User: The target is an archaeal PRC-barrel domain-containing protein.

Target sequence: MAKDEPIKSKALFNKVVITNKGYRLGDVDNIIFVVQTGELIKLVLTNQSAYAINLDLEKENGKSVIPYNTIINVGDYIIVDEQKLKEKIF

Starting nanobody, numbered sequentially like the target: QVQLVESGGGLVQPRGSLRLSCAASGFTFSSYFMSWYRQAPGKEREMVSTIDPKGEVINYSDSVKGRFTISRDNAKNTVYLHMNSLKPEDTAVYYCNAFSRGDEPWGQGTQVTVSS

All structures, and all gains, losses or ties in binding, are computed rather than measured.

Rate I58L in the binder's CDR2: is it predicted to help, hurt or be neutral?

Expert: It helps. Ile58 has no steady contact, whereas Leu58 packs against the target's Ile18 and Tyr77, perhaps because branching farther from the backbone suits this hydrophobic patch. Binder Tyr37 also reaches target Tyr23, while binder Thr50 and Asn59 gain hydrogen bonds to the target backbone at Gly22 and Lys21, though Asn59 stops packing on Gly22. This mutant becomes the reference.

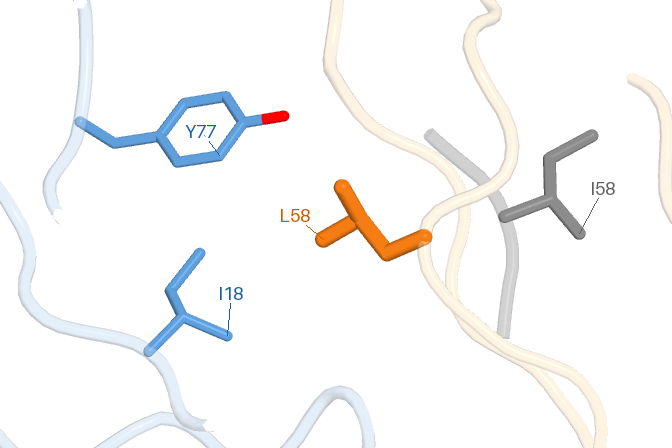
I58L beside target Ile18 and Tyr77, with the old side chain gray, the new one orange and target residues blue. The close-ups each come from a single predicted structure, whose polar contacts are dashed; the text counts only contacts that most of the models share.

User: Is a mutant with D52Y, also in CDR2, predicted to out-bind the reference?

Expert: Yes. Asp52 hydrogen-bonds to and packs against target Tyr77; Tyr52 keeps only the packing. Binder Pro53 joins it there, and Leu58 meets target Asn20. The added aromatic surface seems to outweigh losing both the hydrogen bond and binder Lys54's salt bridge to target Asp76. The edit is kept.

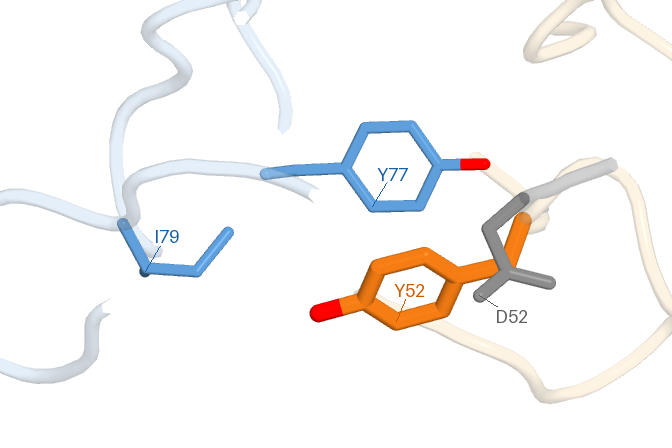
D52Y with target Tyr77 and Ile79.

User: True or false: E56V in CDR2 is expected to cost some binding.

Expert: False; predicted binding is retained. Neither Glu56 nor Val56 touches the target steadily, which probably explains the tie. The reference stands.

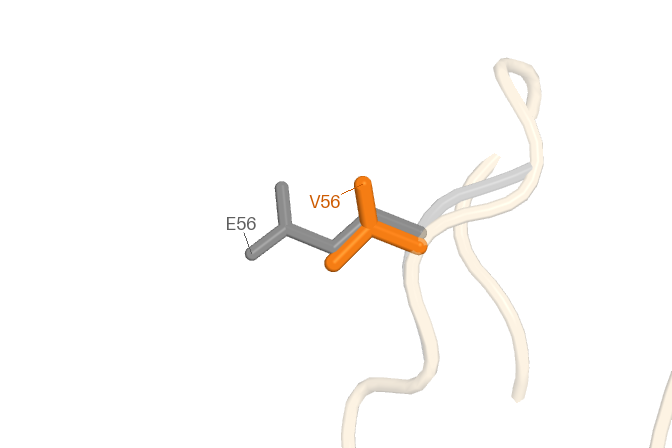
E56V, with no target residue close enough to draw.

User: Tell me whether Y52F leaves predicted binding better or worse.

Expert: Neither; it looks about equal. Phe52 still packs on target Tyr77 and adds Ile79, suggesting that the ring matters more than the hydroxyl. Tyr52 stays.

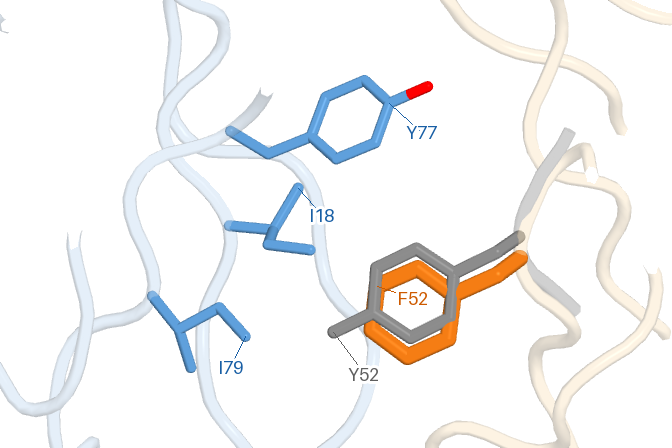
Y52F with target Ile18, Tyr77 and Ile79.

User: How do the predictions rate S31N in CDR1 with S100N and E104L in CDR3?

Expert: Together they help. Position 31 makes no steady contact either way. Ser100's backbone hydrogen bond to target Arg24 gives way to Asn100 grazing Val16 and Arg24, and Leu104 gives up Glu104's packing and salt bridge with Arg24.

Binder Asp103 now pairs with Arg24, and binder Arg101 with target Asp27, although Phe99 loses target Val16 and Gly102 loses its backbone bond to Asp27. The rearranged charge pairs may explain the gain, but no single edit can be credited. All three carry forward.

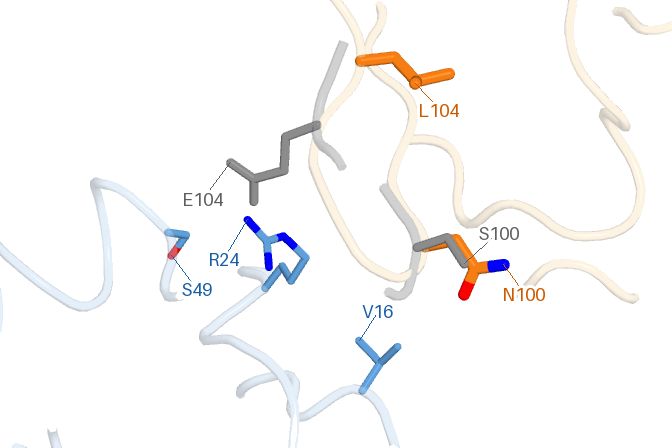
S100N and E104L with target Val16, Arg24 and Ser49.

User: Can a mutant with T50D and Y52H in CDR2, plus R101Y in CDR3, beat the reference in the predictions?

Expert: No, it falls far short and is dropped. In the reference, Thr50 grips target Gly22, Tyr52 rests on Tyr77, and Arg101 bonds with Asn14, Asp27 and Asn47. The mutant has no reliable pose, so its contacts are unknown and the blame cannot be divided.

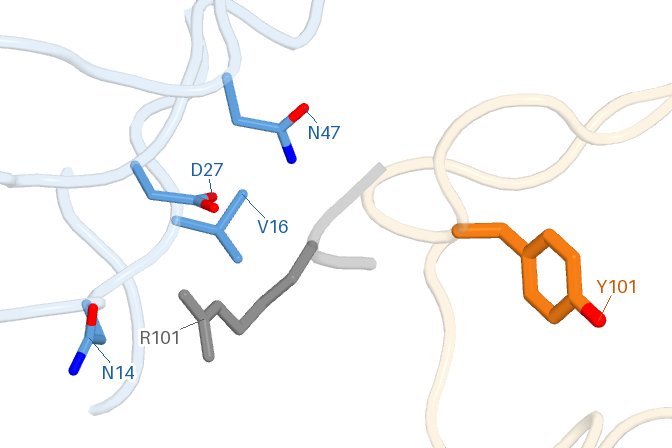
R101Y laid onto the reference pose, with target Asn14, Val16, Asp27 and Asn47.

User: True or false: S35L in CDR1 with Y52K would weaken predicted binding.

Expert: True, and severely, so neither is kept. Ser35 only brushes target Gly22, and Tyr52 packs on Tyr77. No convincing complex emerges; leucine may crowd the first site, or lysine may replace the ring poorly.

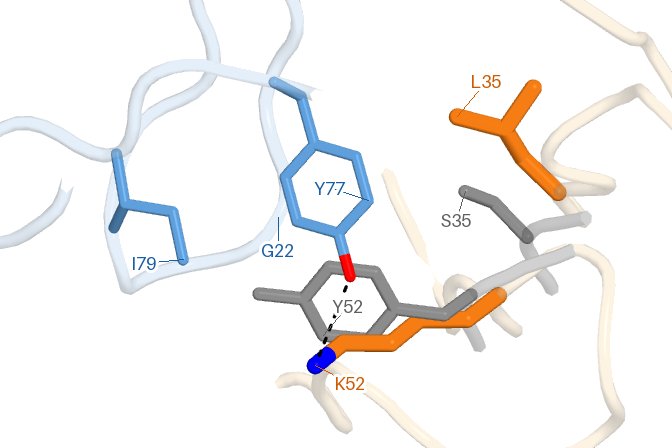
Y52K and S35L with target Gly22, Tyr77 and Ile79.

User: Is modelled binding better or worse with T50S, N100D and G102E?

Expert: Far worse, so the reference holds. Serine lacks the methyl that may help Thr50 pack on target Gly22. The other edits put acids where the binder only skims the target's Val16, Arg24 and Asn47, possibly too near its Asp27. With the pose uncertain, these remain guesses.

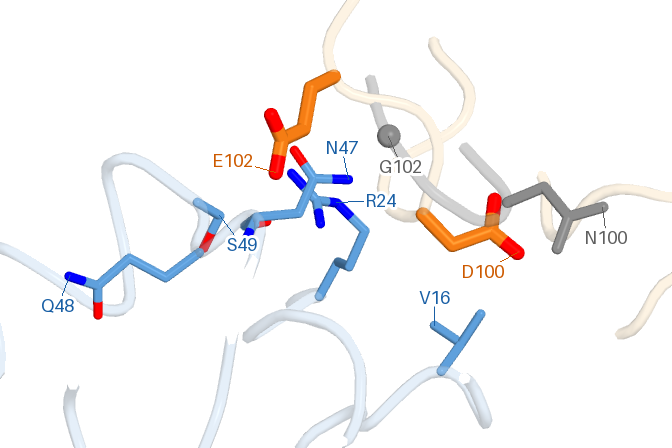
N100D and G102E laid onto the reference pose, with target Val16, Arg24 and Asn47.

User: Rate F99W in CDR3: predicted to help, hurt or be neutral?

Expert: It hurts badly. Phe99 packs against target Ile18 and Arg24, while the Trp99 mutant finds no dependable placement. The space likely fits one ring but not the larger indole. Phe99 stays.

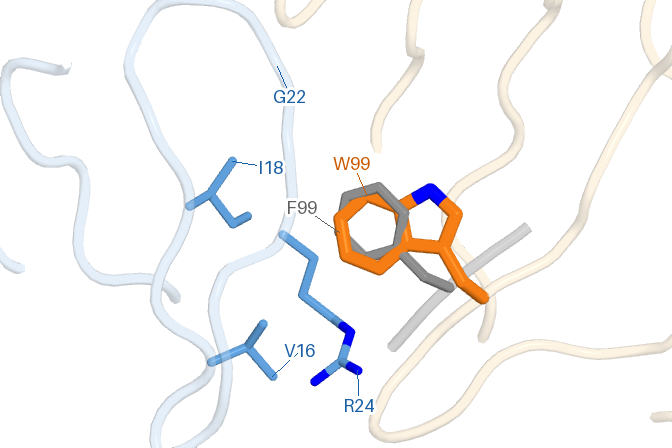
F99W with target Val16, Ile18, Gly22 and Arg24.

User: Is the combination of S35I, Y52N and G102F expected to out-bind the reference?

Expert: No, it falls well short and is set aside. It removes the ring against target Tyr77 and adds bulk where Ser35 lightly meets target Gly22 and Gly102 lightly meets Arg24 and Asn47. Any of these could be responsible, and there is no trustworthy pose to decide.

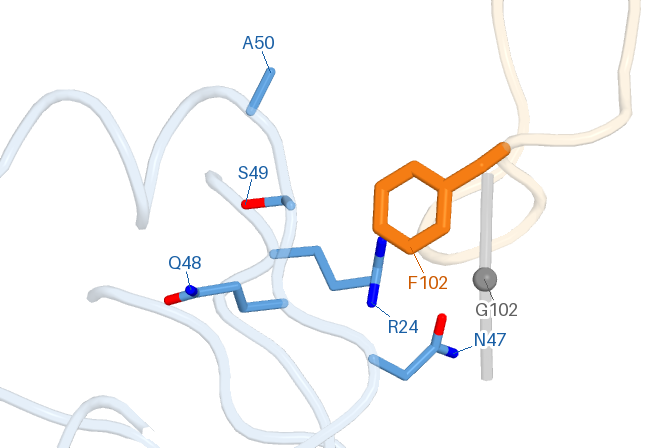
G102F laid onto the reference pose, with target Arg24, Asn47 and Ser49.

User: True or false: R101K would cost some predicted binding.

Expert: False; it holds about level. Arg101 hydrogen-bonds to target Asn14, forms a salt bridge with Asp27 and bonds through its backbone to Asn47. Lys101 bonds to the Asn14 backbone and packs on Val16 and Asp27, which apparently compensates. Arg101 remains.

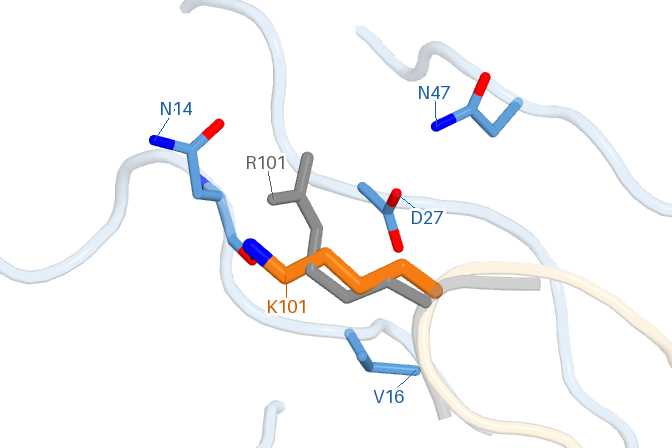
R101K with target Asn14, Val16, Asp27 and Asn47.

User: Tell me whether N59E in CDR2 with R101T is predicted to bind better or worse.

Expert: Much worse. Asn59 packs on target Asn20 and Lys21 and bonds to the Lys21 backbone; Glu59 keeps only the Lys21 packing. Thr101 merely rests on target Asp27, losing all of arginine's polar bonds. New packing of binder Phe99 on target Val16 and Asp103 on Arg24 seemingly cannot offset losses at both sites. The mutant is discarded.

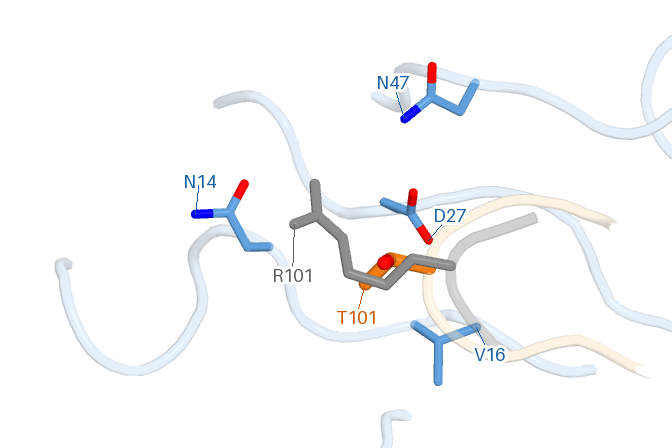
R101T with target Asn14, Val16, Asp27 and Asn47.

User: What is the predicted rating for F33Y in CDR1: helpful, harmful or neutral?

Expert: Very harmful. Phe33 lies against target Ile18 and Tyr77, and one added hydroxyl leaves no credible pose. That group may lack room or a bonding partner in this hydrophobic spot. Phe33 stays.

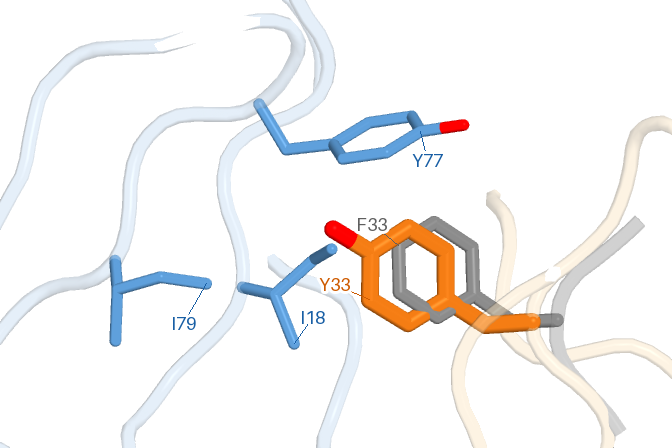
F33Y laid onto the reference pose, with target Ile18, Tyr77 and Ile79.

User: Can the R101Q mutant out-bind the reference, as modelled?

Expert: No, it ties, leaving the reference unchanged. Gln101 lacks arginine's salt bridge and its bond to target Asn47, but bonds to the Asn14 backbone and packs on Asp27. Binder Leu58 also contacts target Ile18. Positive charge therefore seems dispensable at 101.

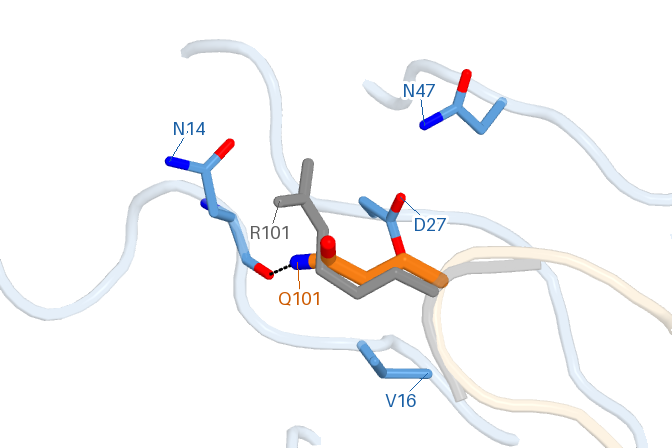
R101Q with target Asn14, Val16, Asp27 and Asn47.

User: True or false: R101Y alone is expected to cost binding.

Expert: True, predicted binding is lost, so Arg101 stays. Tyr101 packs on target Asp27 but makes none of arginine's polar bonds; packing alone appears insufficient here. The drop is smaller than when T50D and Y52H accompany it, implying that one or both add harm.

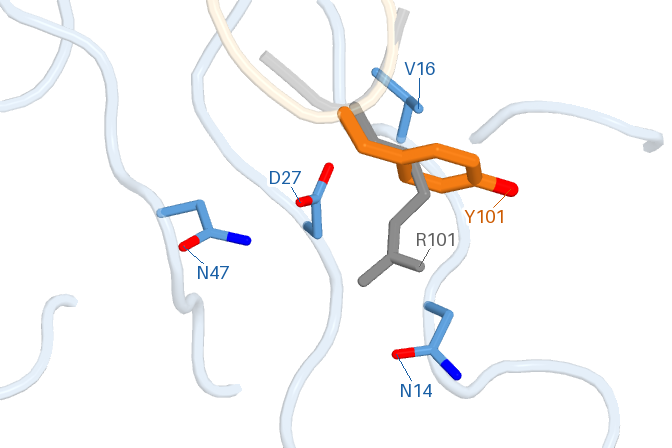
R101Y with target Asn14, Val16, Asp27 and Asn47.

User: Do P53K in CDR2 with R101G and D103R leave predicted binding better or worse?

Expert: Far worse, and none is kept. They replace Pro53, which packs on target Tyr77, strip away the side chain bonding to Asn14 and Asp27, and turn Arg24's acidic partner into a like charge. Each could plausibly hurt, but the pose is too uncertain to say which does.

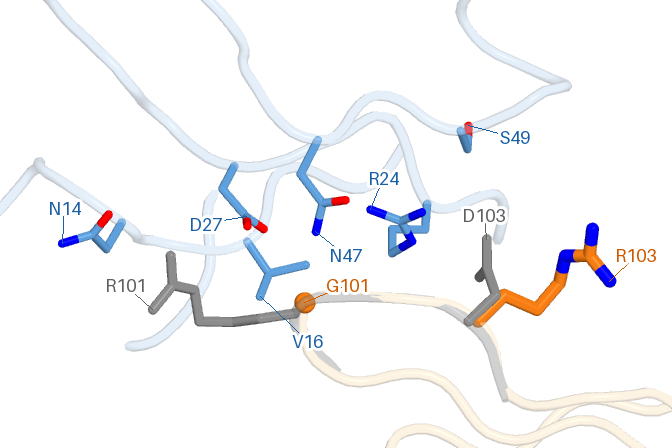
R101G and D103R laid onto the reference pose, with target Asn14, Arg24 and Asp27.

User: Rate R101H with G102L: predicted to help, hurt or be neutral?

Expert: They help. His101 gives up arginine's salt bridge and contact with target Asn14, but hydrogen-bonds to Asp27, packs on Val16 and Asp27, and bonds through its backbone to Arg24 as well as Asn47. Leu102, like Gly102, only grazes Arg24 and Asn47. The compact polar ring may fit well, though neither edit is tested alone. Both are kept.

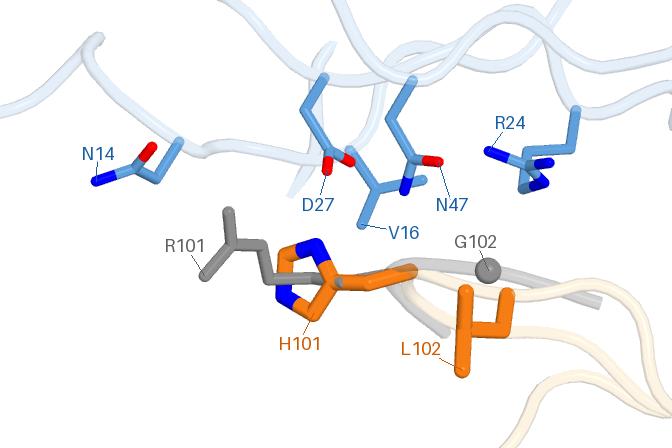
R101H and G102L with target Val16, Arg24, Asp27 and Asn47.

User: Which design is best overall, and what does this target want?

Expert: The best carries S31N, D52Y, I58L, S100N, R101H, G102L and E104L. It has a confidently modelled interface and far better predicted binding than the start.

Final sequence: QVQLVESGGGLVQPRGSLRLSCAASGFTFSNYFMSWYRQAPGKEREMVSTIYPKGEVLNYSDSVKGRFTISRDNAKNTVYLHMNSLKPEDTAVYYCNAFNHLDLPWGQGTQVTVSS

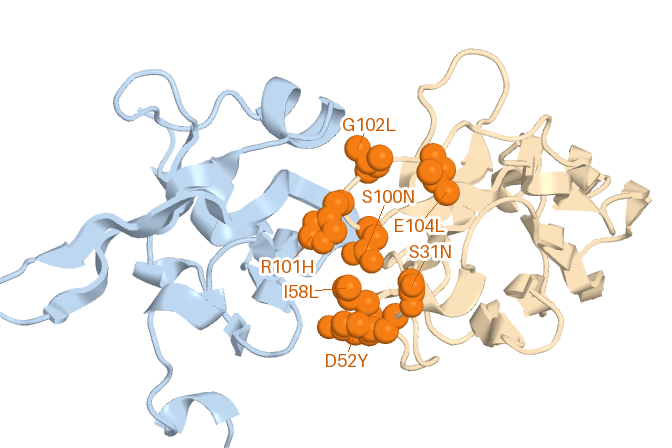
The final complex, with the target pale blue, the binder pale orange and side chains changed from the start as orange spheres.

The predictions favor aromatic packing on the target's Ile18 and Tyr77: phenylalanine at binder positions 33 and 99, and tyrosine or phenylalanine at 52, next to Pro53. Leucine beats isoleucine at 58, where it ends up against target Asn20. Binder Thr50 and Asn59 hydrogen-bond to the target backbone at Gly22 and Lys21, while framework Tyr37 and Met47 cover target Tyr23.

In CDR3, they favor a residue at 101 that hydrogen-bonds to target Asn14 or Asp27, whether charged or not, with histidine beside Leu102 faring best. Binder Asp103 supplies the acid opposite target Arg24.

Avoid tyrosine at 33 or 101 and tryptophan at 99. Bulk at 35, non-aromatic replacements for Tyr52, substitutions at 50 or 59, acids at 100 and 102, and charge reversal at 103 also look risky, though that evidence comes only from combined edits.